# Shaping a minibinder against the sulfur relay protein TusB/DsrH

The target is TusB/DsrH from Gammaproteobacteria: MSLVSEGTLHCLSASPGSPVARRLLTQVDGGQPVLLLGRAVILAAASHPDLPQWIASGAALYALEEDLQAYAVSEPGPGVTRASYADWVALSERYPTQTLWR

The starting design is a helical minibinder of 92 residues: MEEEDEDLEFLTRTLKQFAEYYKEKAKKEGVEIDDEELEEIIEELQEMLKELSAKEMLEKIKKMAEKYKKNKGLSRFLILAFKLFALILNDD

The two are predicted to dock like this:
């Protein structure tokens, strides 16, 4: 049984740069999935000053399309994957647990 | 206390989006999902948020999964609902 396919989907809805977001950044290992929700999707903007640190962490970054539209983030930066609700379903099926950082 | 209303709104919105996706996916796979049953499940999940501890929610979701075991579409939806509940119940 492989432990690589098990793990946690980290969902972040806290503002970029918040203490909660900083705490998550210190805890993700390379390849761990992070789904940006709500106001957290502002992090995905290509010009966001914190985005380089998140990319350097190696986290697999996703941002919910509906929230990207709501916050007018039309061009997510390199290293951020647009995620539909269907993609969220797929992530939820792949990872046994989810946590919400808010 | 204030987070309870936000959690209910978040759960309801997300459950409805997941349900819509799963209805379409189930039709493509030849598995029928009864809209009325799905609505009843969503209502039951919403009531759980109002009154149950995390442990009680987990146990009730297990019973729901057994009740709908023969319906693959509803079983898959309940697994996703369980994971969504885990989101709400996790503290940082």
């Amino acid at each position: 049984m492989s432990l690589v396919s098990e793990g946690t989907l980290h969902c972040l809805s806290a503002s970029p740069g918040s203490p909660v977001a900083r705490r998550l950044l210190t805890q993700v290992d390379g390849g761990q999935p992070v789904l940006l929700l709500g106001r957290a999707v502002i992090l995905a903007a290509a010009s966001h000053p914190d985005l380089p640190q998140w990319i350097a962490s190696g986290a697999a970054l996703y941002a919910l399309e509906e929230d990207l539209q709501a916050y007018a983030v039309s061009e997510p930066g390199p290293g951020v994957t647009r995620a539909s609700y269907a993609d969220w379903v797929a992530l939820s099926e792949r990872y046994p647990t989810q946590t919400l950082w808010r | 206390m204030e987070e309870e209303d936000e959690d209910l709104e978040f759960l309801t919105r997300t459950l409805k989006q997941f349900a819509e996706y799963y209805k379409e996916k189930a039709k493509k796979e030849g598995v029928e999902i009864d809209d009325e049953e799905l609505e009843e499940i969503i209502e039951e999940l919403q009531e759980m948020l109002k009154e149950l501890s995390a442990k009680e929610m987990l146990e009730k979701i297990k019973k729901m999964a057994e009740k709908y075991k023969k319906n693959k579409g509803l079983s898959r939806f309940l697994i996703l609902a369980f994971k969504l509940f885990a989101l709400i119940l996790n503290d940082d």

The site on the target combines helix residues (Arg39, Asp67, Tyr85, Ala86, Trp88, Val89, Ser92, Glu93), strand residues (Cys11, Gln98, Thr99, Leu100) and loop residues (Leu37, Gly38, Arg102). All structures and binding changes here are computed, not measured. Each mutant of the binder is made from, and compared with, the best design so far, called the reference.

## Binder helices 1 and 4

Leu87→Ile moves a side-chain branch in helix 4. The starting design has no reliable pose, so the leucine's partners are unknown. The model says the mutation leaves binding about the same. The mutant's pose is also uncertain, offering no explanation, and leucine stays.

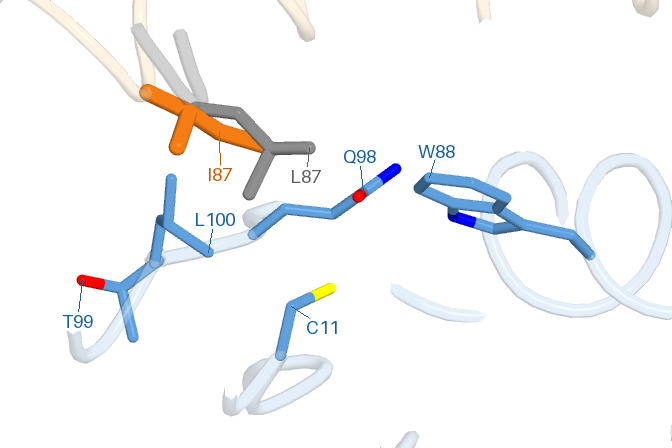
Leu87→Ile near target Trp88, Gln98, Thr99 and Leu100, with the old side chain gray, the new one orange and target residues blue. Throughout, dashed lines are the polar contacts of just the one model drawn; the discussion ignores those that don't recur across predictions.

Glu3→Gln removes a negative charge from helix 1, again with no known contacts. With this mutation, the binder is predicted to hold the target more firmly, and the mutant becomes the reference. A pose now emerges, in which Gln3 only grazes target Arg102. So faint a contact does not explain the gain, though easing repulsion within the binder's acidic N-terminus may help.

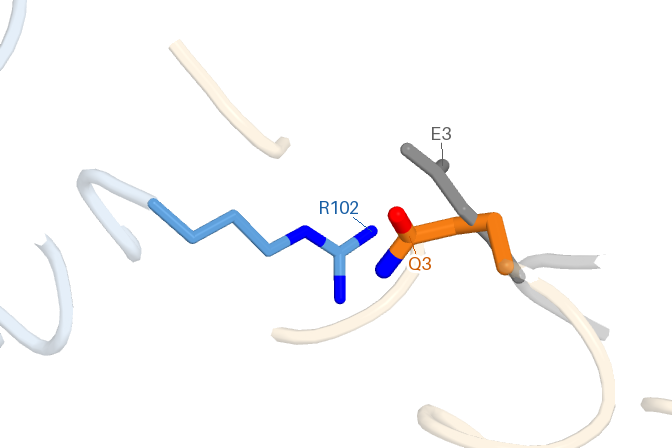
Glu3→Gln with target Arg102.

Phe10→Leu shrinks a helix 1 side chain that rests on target Leu37 and Trp88. What it produces is weaker predicted binding. The mutant cannot be placed reliably; leucine probably covers less of this nonpolar patch than the ring does.

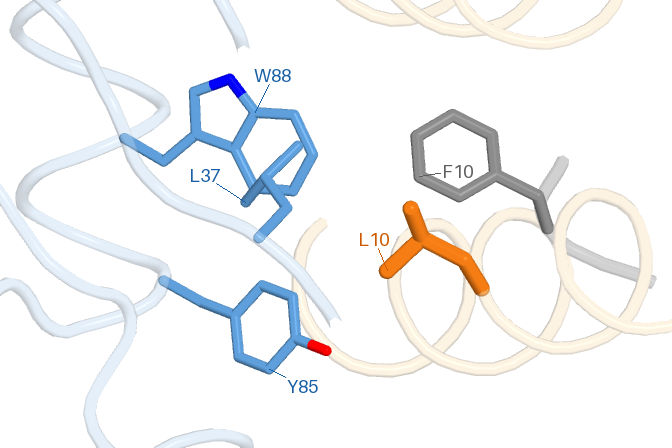
Phe10→Leu with target Leu37, Tyr85 and Trp88.

Leu80→Phe enlarges a helix 4 residue lying against target Val89 and Ser92. Modelled binding after this change is far weaker. No dependable pose remains, suggesting that a rigid ring fits poorly against the target helix here.

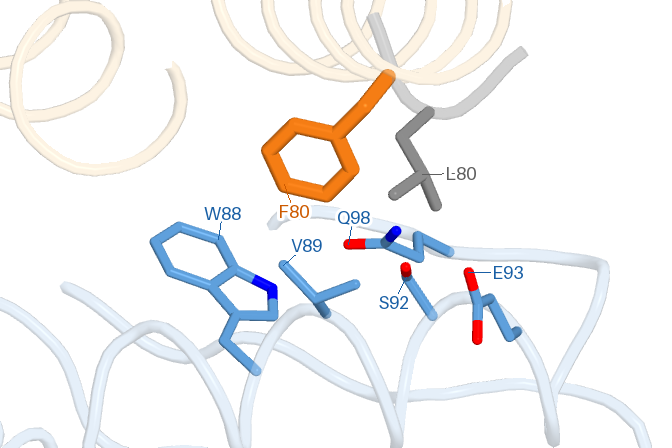
Leu80→Phe with target Trp88, Val89, Ser92 and Glu93.

Gln3→Arg puts a positive charge where glutamine brushes target Arg102. The mutation largely spares predicted affinity, and the reference keeps Gln3. The binder's Arg3 finds no lasting partner, which fits the idea that losing the glutamate matters more than what replaces it.

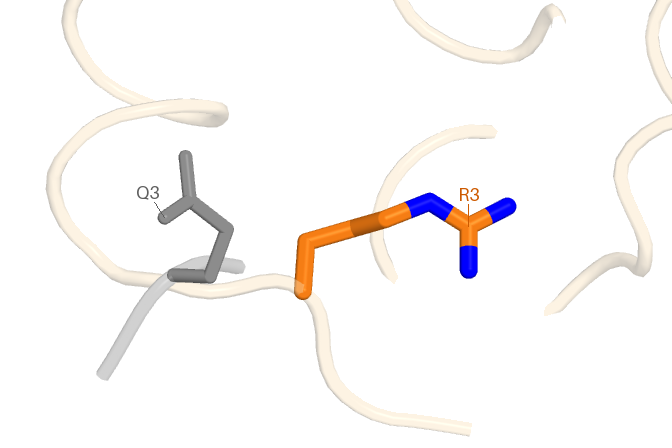
Gln3→Arg, with the old binder laid onto the new pose and no target residue close enough to draw.

## The target's Tyr85 helix and Arg102

Gln17→Glu adds a negative charge to a helix 1 residue that leans on target Tyr85. The computed effect on binding is negative, and the pose becomes uncertain. Because the shape hardly changes, charge is the likely cause: a carboxylate is costly to shield from water against an aromatic ring.

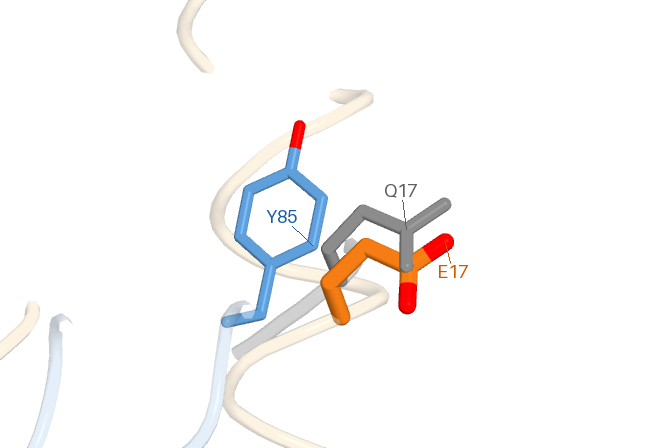
Gln17→Glu with target Tyr85.

Tyr21→Phe removes the hydroxyl from a helix 1 ring touching target Ala86 and Val89. The model says the interface stays about as strong, so Tyr21 is retained. Phenylalanine keeps both partners, although binder Leu84 loses contact with target Trp88. The ring appears to do the work at position 21.

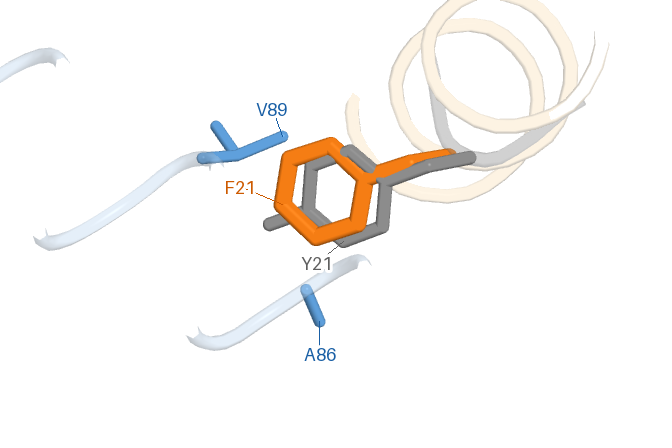
Tyr21→Phe with target Ala86 and Val89.

Asp7→Tyr replaces a helix 1 acid that forms a salt bridge with target Arg102. With tyrosine, the binder is expected to hold the target less firmly. Its placement is no longer clear, plausibly because a neutral ring cannot reproduce the charge pairing.

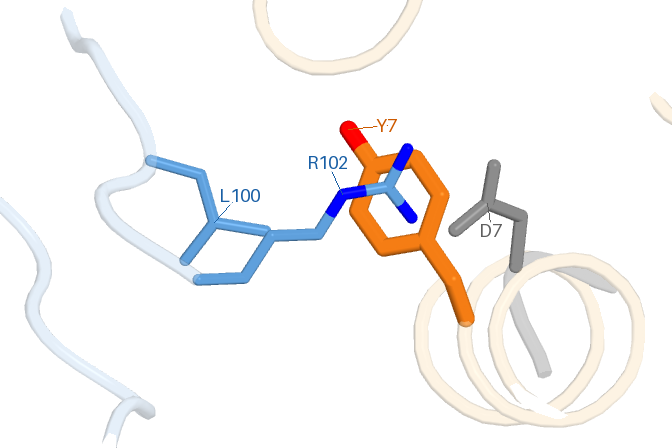
Asp7→Tyr with target Leu100 and Arg102.

Phe18→Met substitutes a flexible chain for a helix 1 ring nestled among target Tyr85, Trp88 and Val89. The predicted result is much weaker binding, with no reliable pose. Methionine is nonpolar too, but probably cannot match a flat ring against these aromatic neighbours.

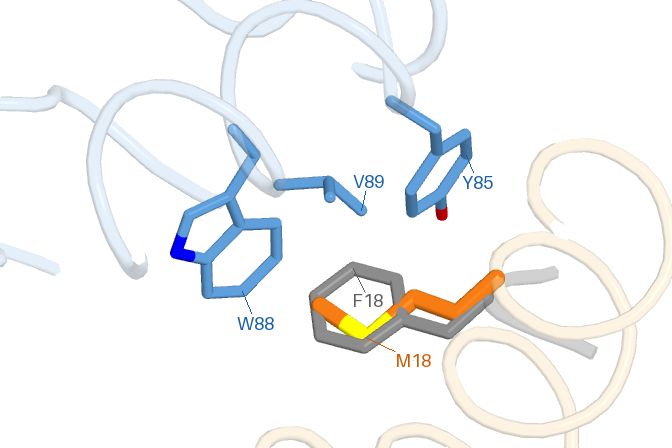
Phe18→Met with target Tyr85, Trp88 and Val89.

Asp91→Asn neutralizes a residue in the binder's C-terminal loop that lies against target Arg102 and forms a salt bridge with it. Computed binding afterwards is weaker, and the pose is unresolved. Asparagine is nearly the same size, which points to the lost charge.

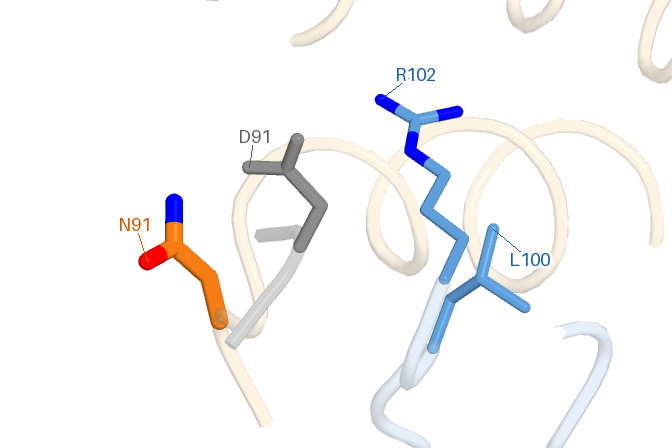
Asp91→Asn, laid onto the earlier design's pose, with target Leu100 and Arg102.

Phe18→Ala leaves only a methyl group where the ring meets target Tyr85, Trp88 and Val89. The mutation compromises predicted affinity, though less than methionine does. The binder has no settled position, presumably because alanine leaves much of this surface uncovered.

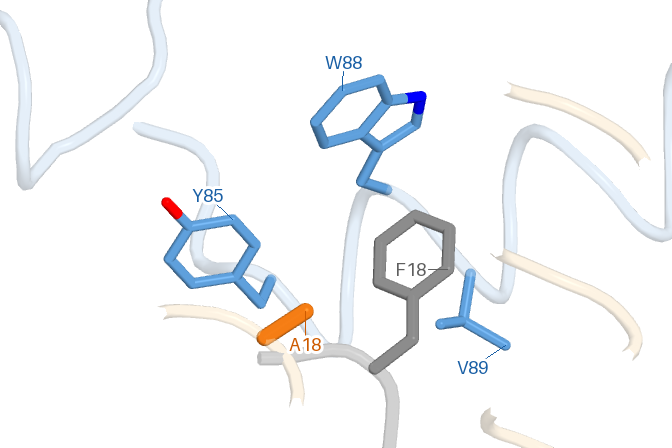
Phe18→Ala with target Tyr85, Trp88 and Val89.

Asp7→Glu lengthens the acid paired with target Arg102 by one carbon. Its effect on modelled binding is unfavorable, and no trustworthy pose results. Taken with the tyrosine mutant, this suggests that the position needs aspartate's short reach as well as its charge.

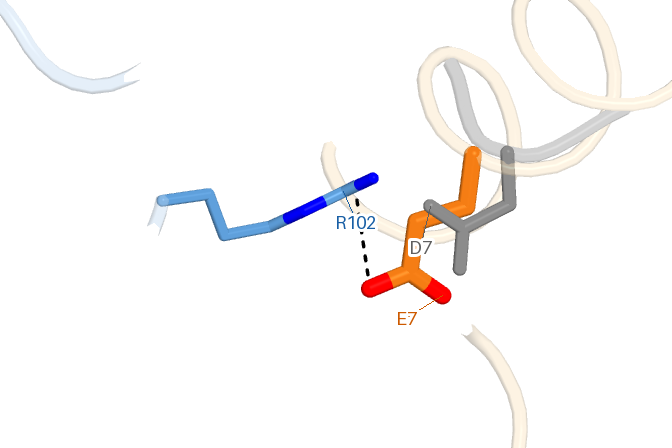
Asp7→Glu with target Arg102.

Phe18→Ile offers target Tyr85, Trp88 and Val89 a branched aliphatic group in place of the ring they touch. The model says this greatly weakens the interface, leaving the pose in doubt. All three replacements imply a need for the aromatic shape, although the contacts do not explain why alanine costs least.

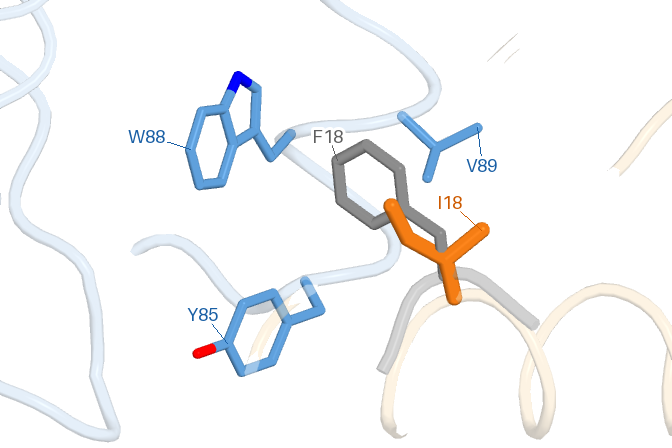
Phe18→Ile with target Tyr85, Trp88 and Val89.

## Along the target helix from Glu93 to Tyr85

Arg76→Asn replaces a helix 4 residue that forms a salt bridge with target Glu93. With asparagine, the binder is predicted to grip the target more firmly, making Glu3→Gln + Arg76→Asn the reference.

Asn76 has no persistent target contact. Binder Leu80 also parts from target Ser92, binder Leu84 parts from target Trp88, and binder Ile88 loses a backbone hydrogen bond to target Arg102. These losses do not explain the gain. In general, though, an exposed salt bridge can be worth little, since water competes for both charges.

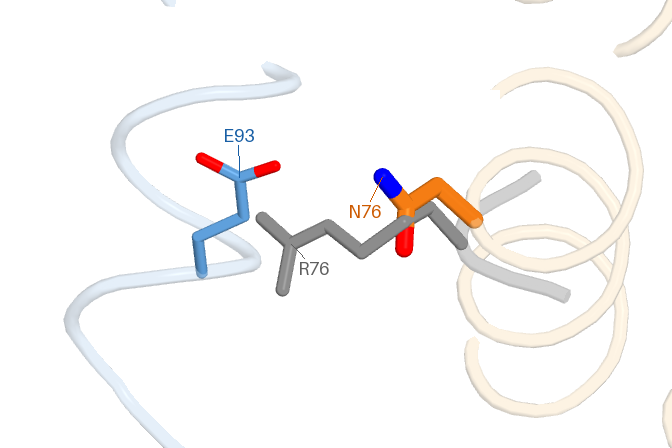
Arg76→Asn with target Glu93.

Leu80→Met puts an unbranched chain where leucine now touches only target Val89. What it produces in the model is tighter binding, and it joins the reference. Met80 reaches both Val89 and Ser92 of the target, while binder Tyr22 loses a hydrogen bond to target Glu93. Flexible methionine may follow this surface better than either branched leucine or rigid phenylalanine.

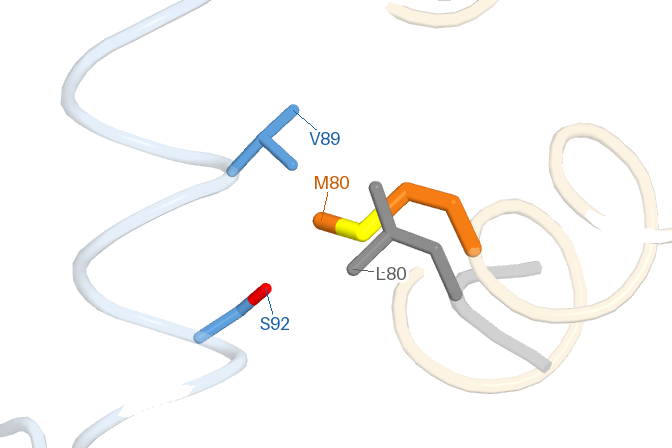
Leu80→Met with target Val89 and Ser92.

Gln17→Gly removes the side chain resting on target Tyr85. Predicted binding after the mutation is stronger, and it is carried forward. Gly17 only skims that tyrosine, and binder Met80 loses touch with target Ser92, so contacts alone do not account for the result. Glycine usually destabilizes a helix, but here it may give the target's ring room and avoid burying a polar group, whether glutamine's amide or glutamate's charge.

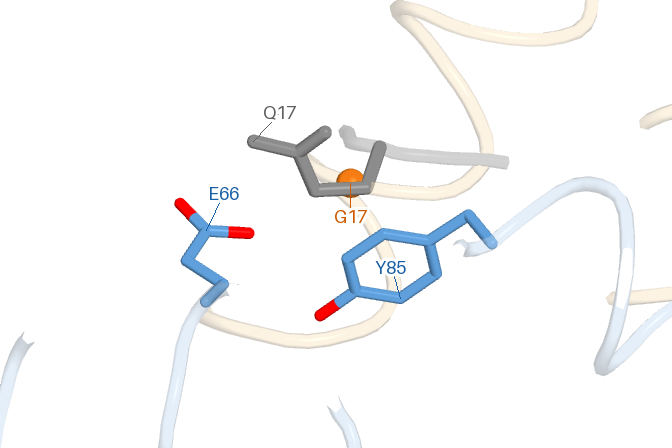
Gln17→Gly with target Glu66 and Tyr85.

## The whole interface

The best design is Glu3→Gln + Gln17→Gly + Arg76→Asn + Leu80→Met. It is predicted to bind far better than the starting design, and its interface is modelled with confidence.

Its sequence is: MEQEDEDLEFLTRTLKGFAEYYKEKAKKEGVEIDDEELEEIIEELQEMLKELSAKEMLEKIKKMAEKYKKNKGLSNFLIMAFKLFALILNDD

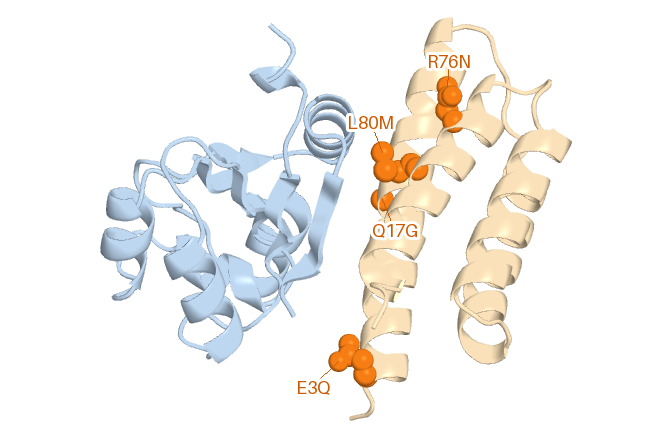
The final complex, with the target pale blue, the binder pale orange and the side chains that differ from the start as orange spheres.

The predictions favor a nonpolar core flanked by charge pairs. On binder helix 1, they favor phenylalanine at position 18, against target Tyr85, Trp88 and Val89, and at position 10, against target Leu37. Either tyrosine or phenylalanine serves at position 21, over target Ala86 and Val89. On helix 4, flexible methionine is preferred at position 80, beside target Val89. Binder Thr14 and Leu84 meet target Trp88, and binder Tyr22 meets target Val89, though none of these three is varied. Binder Leu87 covers the target strand from Gln98 to Leu100.

Around target Arg102, the model prefers aspartate at binder position 7 and also at 91, although Asp91 is not among the final contacts. Binder Ile88 regains its backbone hydrogen bond to that arginine, and binder Arg13 makes an untested salt bridge with target Asp67.

Elsewhere on the binder, the predictions favor glycine at 17, asparagine over arginine at 76, and glutamine or arginine at 3. They argue against glutamate at 3, 7 or 17, neutralizing either aspartate, placing a ring at 80, and giving up the rings at 10 and especially 18.